# Fitting a helical binder to the strands of PilY2

A surface of small side chains on β-strands offers a binder little to grip. The site considered here, on the type 4 fimbrial biogenesis protein PilY2 from Pseudomonadaceae, mixes alanines and serines with leucines and charged residues. The chemical problem is to cover its nonpolar atoms without stranding its polar groups away from water.

Target sequence: MKSLISSVLFLLVAFTANAETFEISGAVQRIELETSLITIDGKRYQLPNRVPESLVPTGGPVIYQLRPGSVIAASGSYATPFPKLDSVAILRQPSPEEQIQIQSEMDNE

Starting minibinder, 69 residues: SEMIREAIRANQRTFKILAGLVVDLQELKARSSHPDEVEDIIIKTQIQMFVTKMAIERLQAALEALENN

Structure prediction before any mutation:
Amino acid sequence: MKSLISSVLFLLVAFTANAETFEISGAVQRIELETSLITIDGKRYQLPNRVPESLVPTGGPVIYQLRPGSVIAASGSYATPFPKLDSVAILRQPSPEEQIQIQSEMDNE
Amino acid sequence: SEMIREAIRANQRTFKILAGLVVDLQELKARSSHPDEVEDIIIKTQIQMFVTKMAIERLQAALEALENN
């Protein structure tokens, strides 16, 4: 019941606010470079390779700096087929030990 | 347009204060017996820096639009 009410409220806000922006934060689960998509909390987002890291923009496209386990803050706008990220800041990168553990879990899908 | 410039300057000052706080918190984390708790504060501070930078960018865009008619 709560998730249905939350879904209705989200839809109503999106309907009334054309081109509304959104903000998210979380750990990146998957990066699909060929399609410029990343997955956060089970949801896919477009992340064009022209988007730099917001707090340190000199490092080139942020999508090449992400790893499974990277914690980010991002803002974007609704788009089809997936919401599009316009700004991304990397808050934390996974340690080498965490990267090995995450990669092991992904390999065992 | 003068009010927008003042708002930009205030947000730029806030950004610098937050950046300095992150540096201080990184040093605190190195000495803390609770580094995970300090890390959480660092992350929250960086989120505020991100929000502040987005506000600066939006204000700069608004100022540019006004000055270019």

All structures and effects described here are computed predictions for the interface, not measurements.

Initially, helix 2 of the binder makes most of the contacts. Its I43 rests against target L91 and R92, I47 against target L91, and M54 against target S75. Binder F50 covers target S54, A73, A74, S87 and A89. At a target loop, binder K53 hydrogen-bonds to the backbone of S54, while F15, from binder helix 1, meets target L55. Each variant is built from and compared with the working design, the best so far.

## The strand face and its surroundings

Should the binder carry F to L at position 50, its predicted affinity falls. The phenylalanine ring spans the target's alanines and serines, whereas the leucine variant cannot be placed reliably. A broad, flat ring probably suits this surface better than a smaller, branched chain.

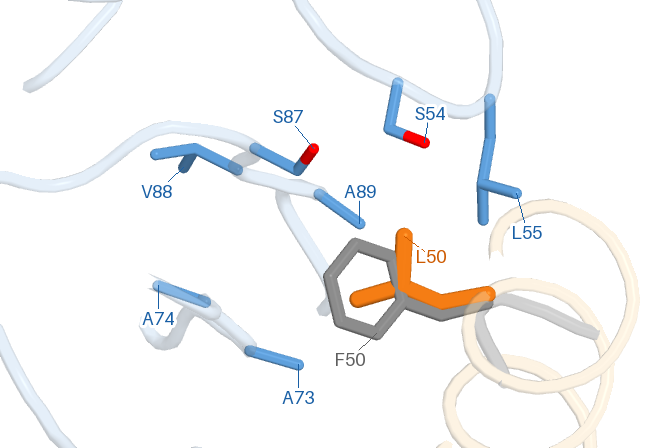
F to L at position 50 is overlaid on the earlier pose, with the old side chain gray, the new one orange and target residues, including A73, A74 and A89, blue. Each close-up shows one of several predicted models, with close polar atoms joined by dashes; a bond that most other predictions lack is treated as absent in the text.

Combining V to P at position 23 with F to W at position 50 improves predicted binding, and both enter the working design. Binder W50 covers target A73, A74, S75 and A89 and hydrogen-bonds to S87, while binder M54 leaves target S75. Binder position 23 has no persistent contact before or after. The larger ring is a tempting explanation, but this variant cannot separate the substitutions.

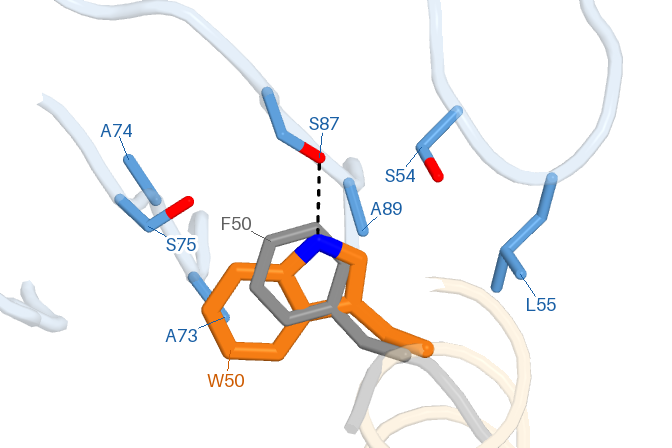
F to W at position 50 is shown with target A73, A74, S75, S87 and A89.

With Q to W at position 46 and M to V at position 49 in place, the binder is predicted to fall far short of the working design. Binder Q46 lies against target L91 and binder M49 against target L55, but the variant has no dependable binding geometry. Crowding by tryptophan or the shorter reach of valine could be responsible.

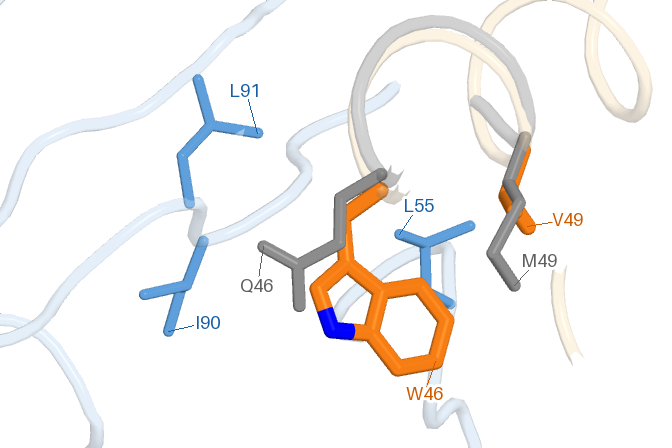
Q to W at position 46 and M to V at position 49 are overlaid on the earlier pose beside target L55, I90 and L91.

From what the model says, H to E at position 34 likely has little effect on binding. Neither residue at this binder loop position steadily touches the target, so the new charge presumably has no partner. H34 stays.

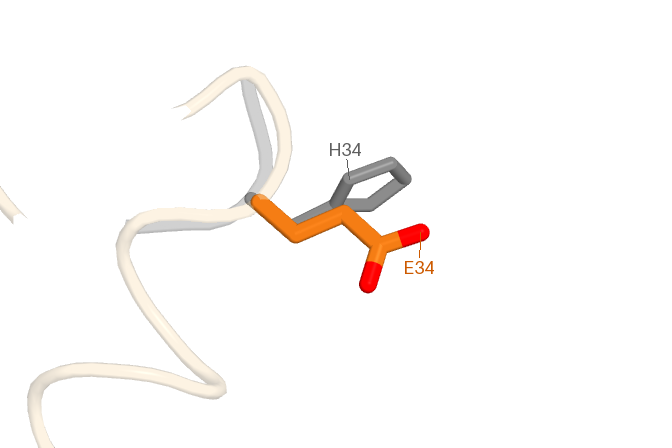
H to E at position 34 is shown in the new pose, with no target residue near enough to draw.

## The patch around target L91 and A73

The model estimates that I to L at position 43 diminishes binding. Isoleucine touches target L91 and R92; leucine keeps only L91, and the binder shifts. Since these side chains are isomers, shape appears to matter beyond hydrophobicity.

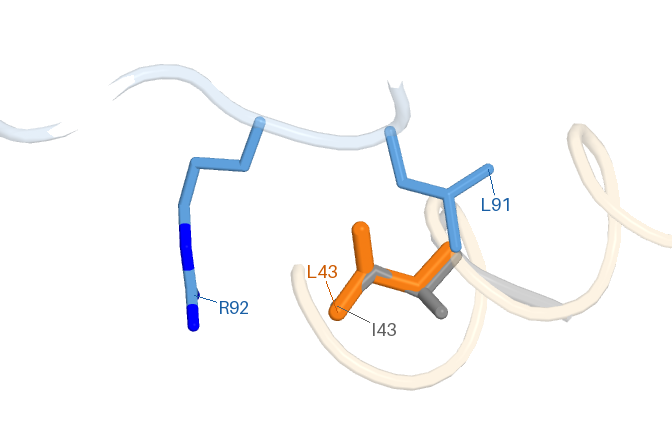
I to L at position 43 is shown in the new pose with target L91 and R92.

Introduced into the working design, I to Y at position 47 produces a predicted gain in binding and is carried forward. Tyrosine retains the contact with target L91 and also reaches A73, suggesting that its ring bridges the leucine and the small-residue surface. Elsewhere, binder E39 gains a salt bridge to target R92, and binder W50 now touches target E23.

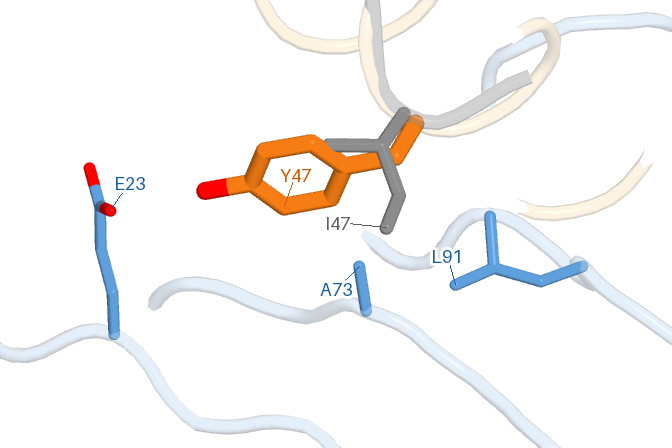
I to Y at position 47 is shown in the new pose with target E23, A73 and L91.

Should the binder carry W to F at position 50, its affinity is expected to hold roughly steady. Phenylalanine resumes its original contacts, giving up the hydrogen bond to target S87, and binder E39 loses its salt bridge. Neither polar interaction seems essential here, provided that an aromatic ring covers the alanines. W50 stays.

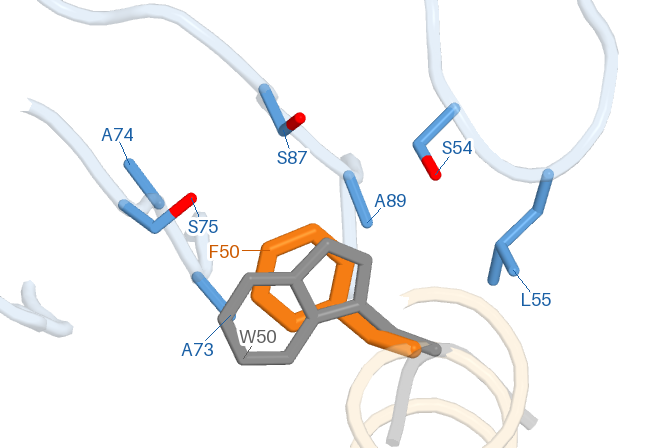
W to F at position 50 is shown with target S54, A73, A74, S87 and A89.

Pairing W to F at position 50 with K to H at position 53 greatly weakens predicted binding. No trustworthy placement emerges. Because phenylalanine alone is tolerated, suspicion falls on the replacement of binder K53, which hydrogen-bonds to the backbone of target S54, although the substitutions may also interact.

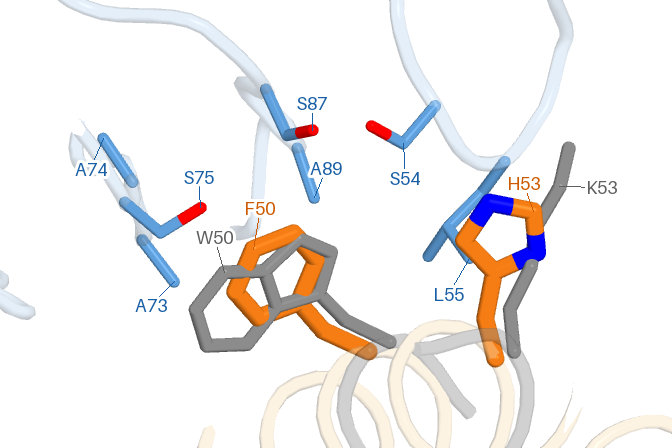
W to F at position 50 and K to H at position 53 are shown with target S54, L55, A73 and S87.

With I to T at position 4 and I to Y at position 43 in place, the binder underperforms the working design in the prediction. Position 4 makes no lasting target contact in either form. Tyrosine keeps target L91 and R92 and adds V71, but the binder moves and its E39 loses hold of target R92. The ring may be too bulky, though an indirect effect of threonine remains possible.

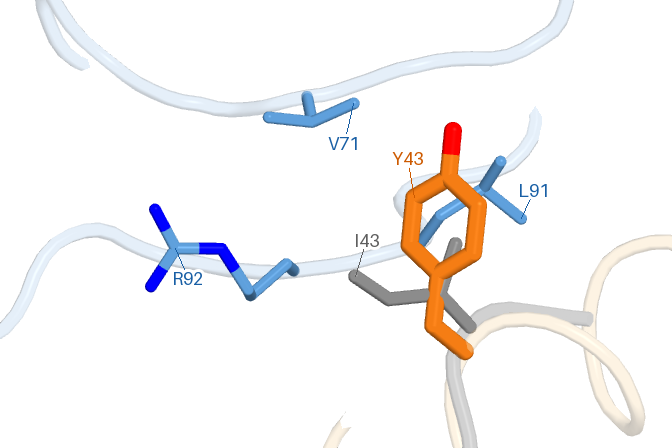
I to Y at position 43 is shown with target V71, L91 and R92.

According to the model, E to Q at position 6 together with Y to P at position 47 likely diminishes binding severely. Binder E6 has no steady target partner, whereas Y47 covers target A73 and L91. The variant's placement is uncertain. Proline removes the aromatic ring and lacks the backbone NH used in helical hydrogen bonding, making it the likelier, though unproven, cause.

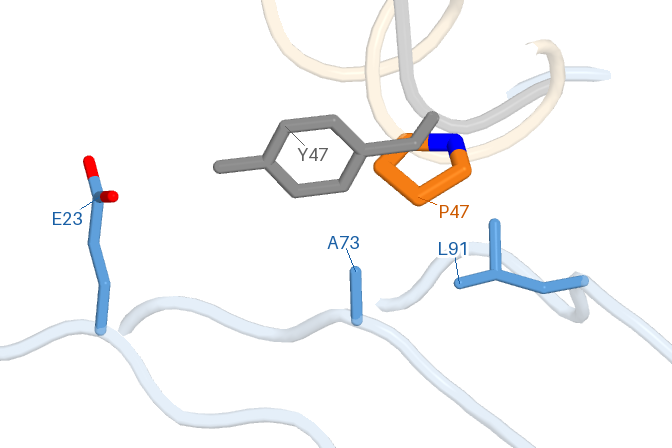
Y to P at position 47 is overlaid on the earlier pose beside target E23, A73 and L91.

## The target's S54–L55 loop and adjoining strands

The model estimates that Q to K at position 46 greatly boosts binding, and K46 joins the working design. Glutamine touches target L91, while lysine touches both L91 and L55. No salt bridge appears, so the benefit plausibly comes from lysine's methylene chain linking the leucines while its charged tip remains in water.

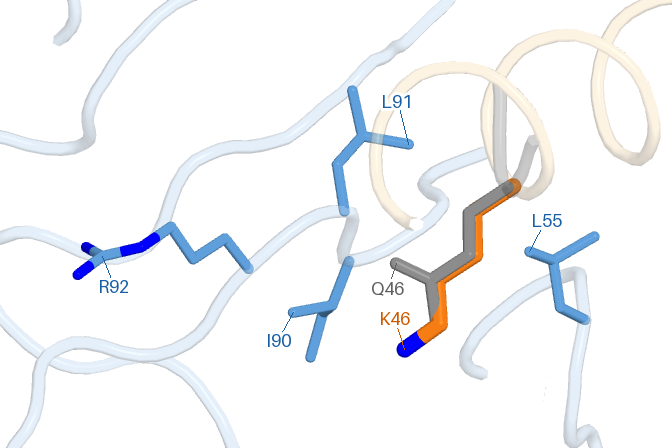
Q to K at position 46 is shown with target L55, I90, L91 and R92.

Introduced into this working design, K to D at position 53 produces a large loss in predicted binding. Aspartate still hydrogen-bonds to target S54 but no longer nestles against it as lysine does. A hydrogen bond alone is apparently insufficient when the side chain is short and negatively charged.

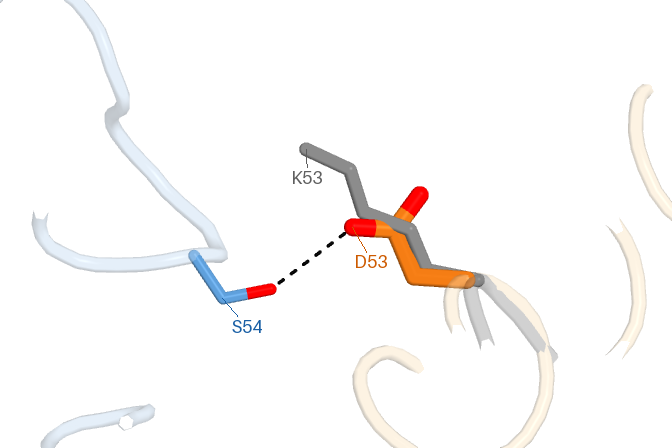
K to D at position 53 is shown in the new pose with target S54.

Should the binder instead carry K to H at position 53, its computed affinity falls steeply. Histidine touches target S54 without the backbone hydrogen bond. Binder M54 gains contact with target S75, but binder W50 loses its bond to target S87 and binder E39 its packing against target R92. The rigid ring may unsettle the wider interface.

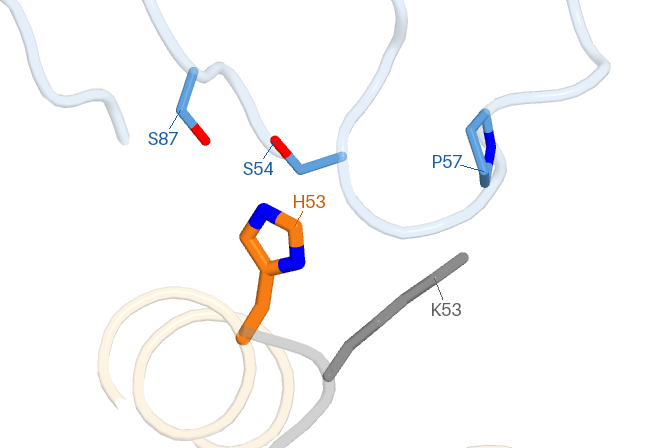
K to H at position 53 is shown with target S54, P57 and S87.

F to W at position 15 has essentially no effect on modelled binding. Either ring rests on target L55, and with tryptophan, binder M49 loses contact with that leucine. The larger ring may simply trade one contact for another, and F15 stays.

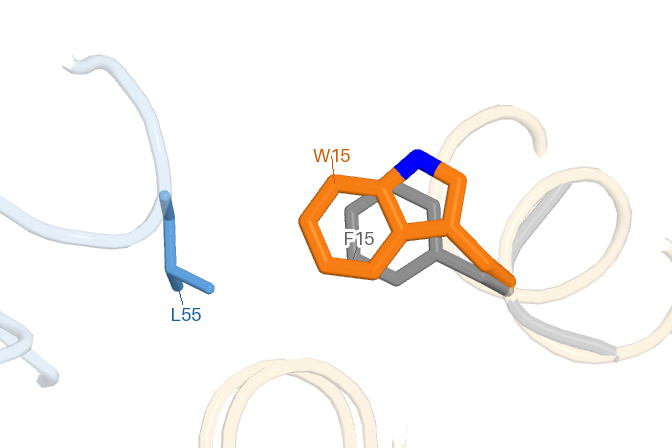
F to W at position 15 is shown in the new pose with target L55.

With I to W at position 43 and K to T at position 53 in place, the binder is predicted to trail the working design by a wide margin. Tryptophan keeps target L91 but exchanges R92 for V71. Threonine loses target S54 and only grazes L55. Either change, or both, could account for the decline.

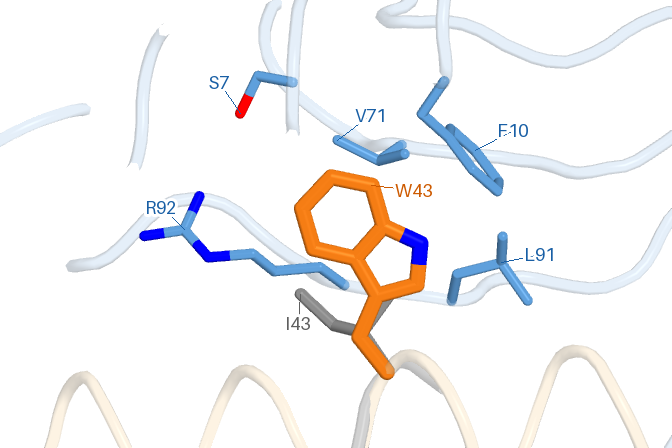
I to W at position 43 is shown in the new pose with target S7, F10, V71, L91 and R92.

From what the model says, K to I at position 53 likely leaves binding about the same. Isoleucine cannot make lysine's hydrogen bond and scarcely reaches target S54, while binder F15 loses target L55. The contacts do not explain this tolerance. Given the results for aspartate and histidine, aliphatic character may matter more here than hydrogen bonding. K53 stays.

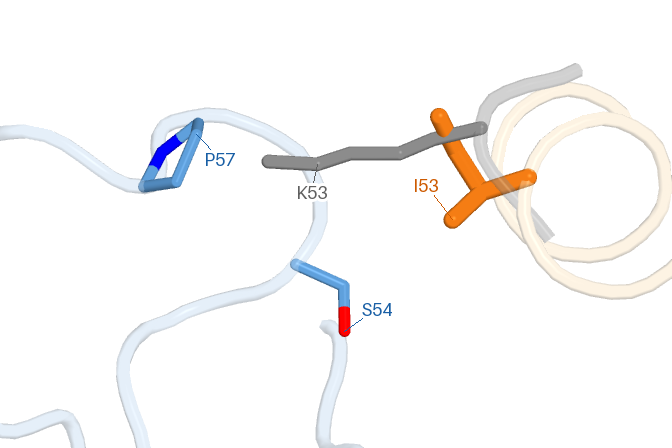
K to I at position 53 is shown with target S54 and P57.

The model estimates that W to V at position 50 sharply diminishes binding. Broad coverage of the strands and the bond to target S87 give way to contacts with target L55 and A73. The binder shifts, and its M54 meets target E23. As with leucine, the likely deficiency is the absence of a wide aromatic face.

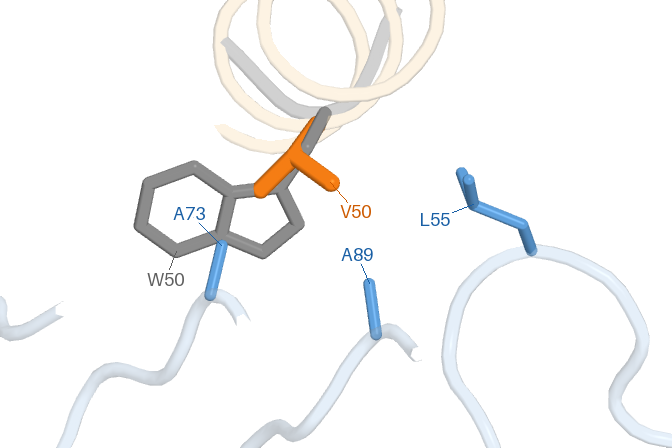
W to V at position 50 is shown in the new pose with target L55, A73 and A89.

Introduced into the working design, M to I at position 49 produces a predicted loss in binding. Both residues touch target L55, but in the variant binder F15 loses that leucine and binder K53 no longer lies snugly against target S54. Flexible methionine may accommodate its neighbours better than β-branched isoleucine does.

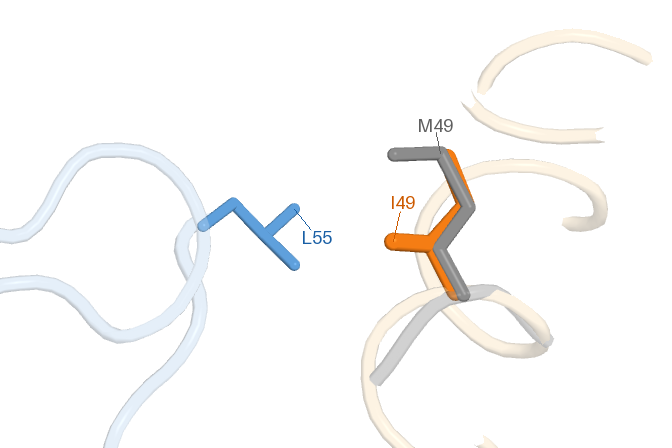
M to I at position 49 is shown in the new pose with target L55.

## The whole interface

The best design overall carries V to P at position 23, Q to K at position 46, I to Y at position 47 and F to W at position 50. It is predicted to bind far better than the starting design, and its interface is modelled with confidence. In it, binder M54 touches target S87, and binder R58 forms a salt bridge with target E23.

Final sequence: SEMIREAIRANQRTFKILAGLVPDLQELKARSSHPDEVEDIIIKTKYQMWVTKMAIERLQAALEALENN

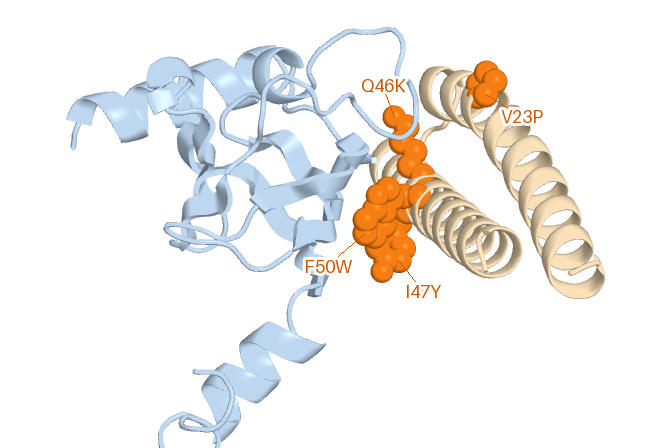
The final complex is shown with the target pale blue, the binder pale orange and side chains that differ from the start as orange spheres.

The predictions favor an interface carried by binder helix 2. They call for an aromatic residue, W or F, at position 50 over the target's alanines and serines, tyrosine at 47 spanning target A73 and L91, and lysine at 46 reaching target L55 and L91. Around these, they favor isoleucine at 43, methionine at 49, and lysine or isoleucine at 53, with either F or W at 15 on helix 1.

They disfavor smaller aliphatic residues at 50, aspartate or histidine at 53, and the seemingly conservative leucine at 43 or isoleucine at 49. Large aromatics at 43 or 46 and proline at 47 also look unfavorable, although that evidence comes only from paired substitutions.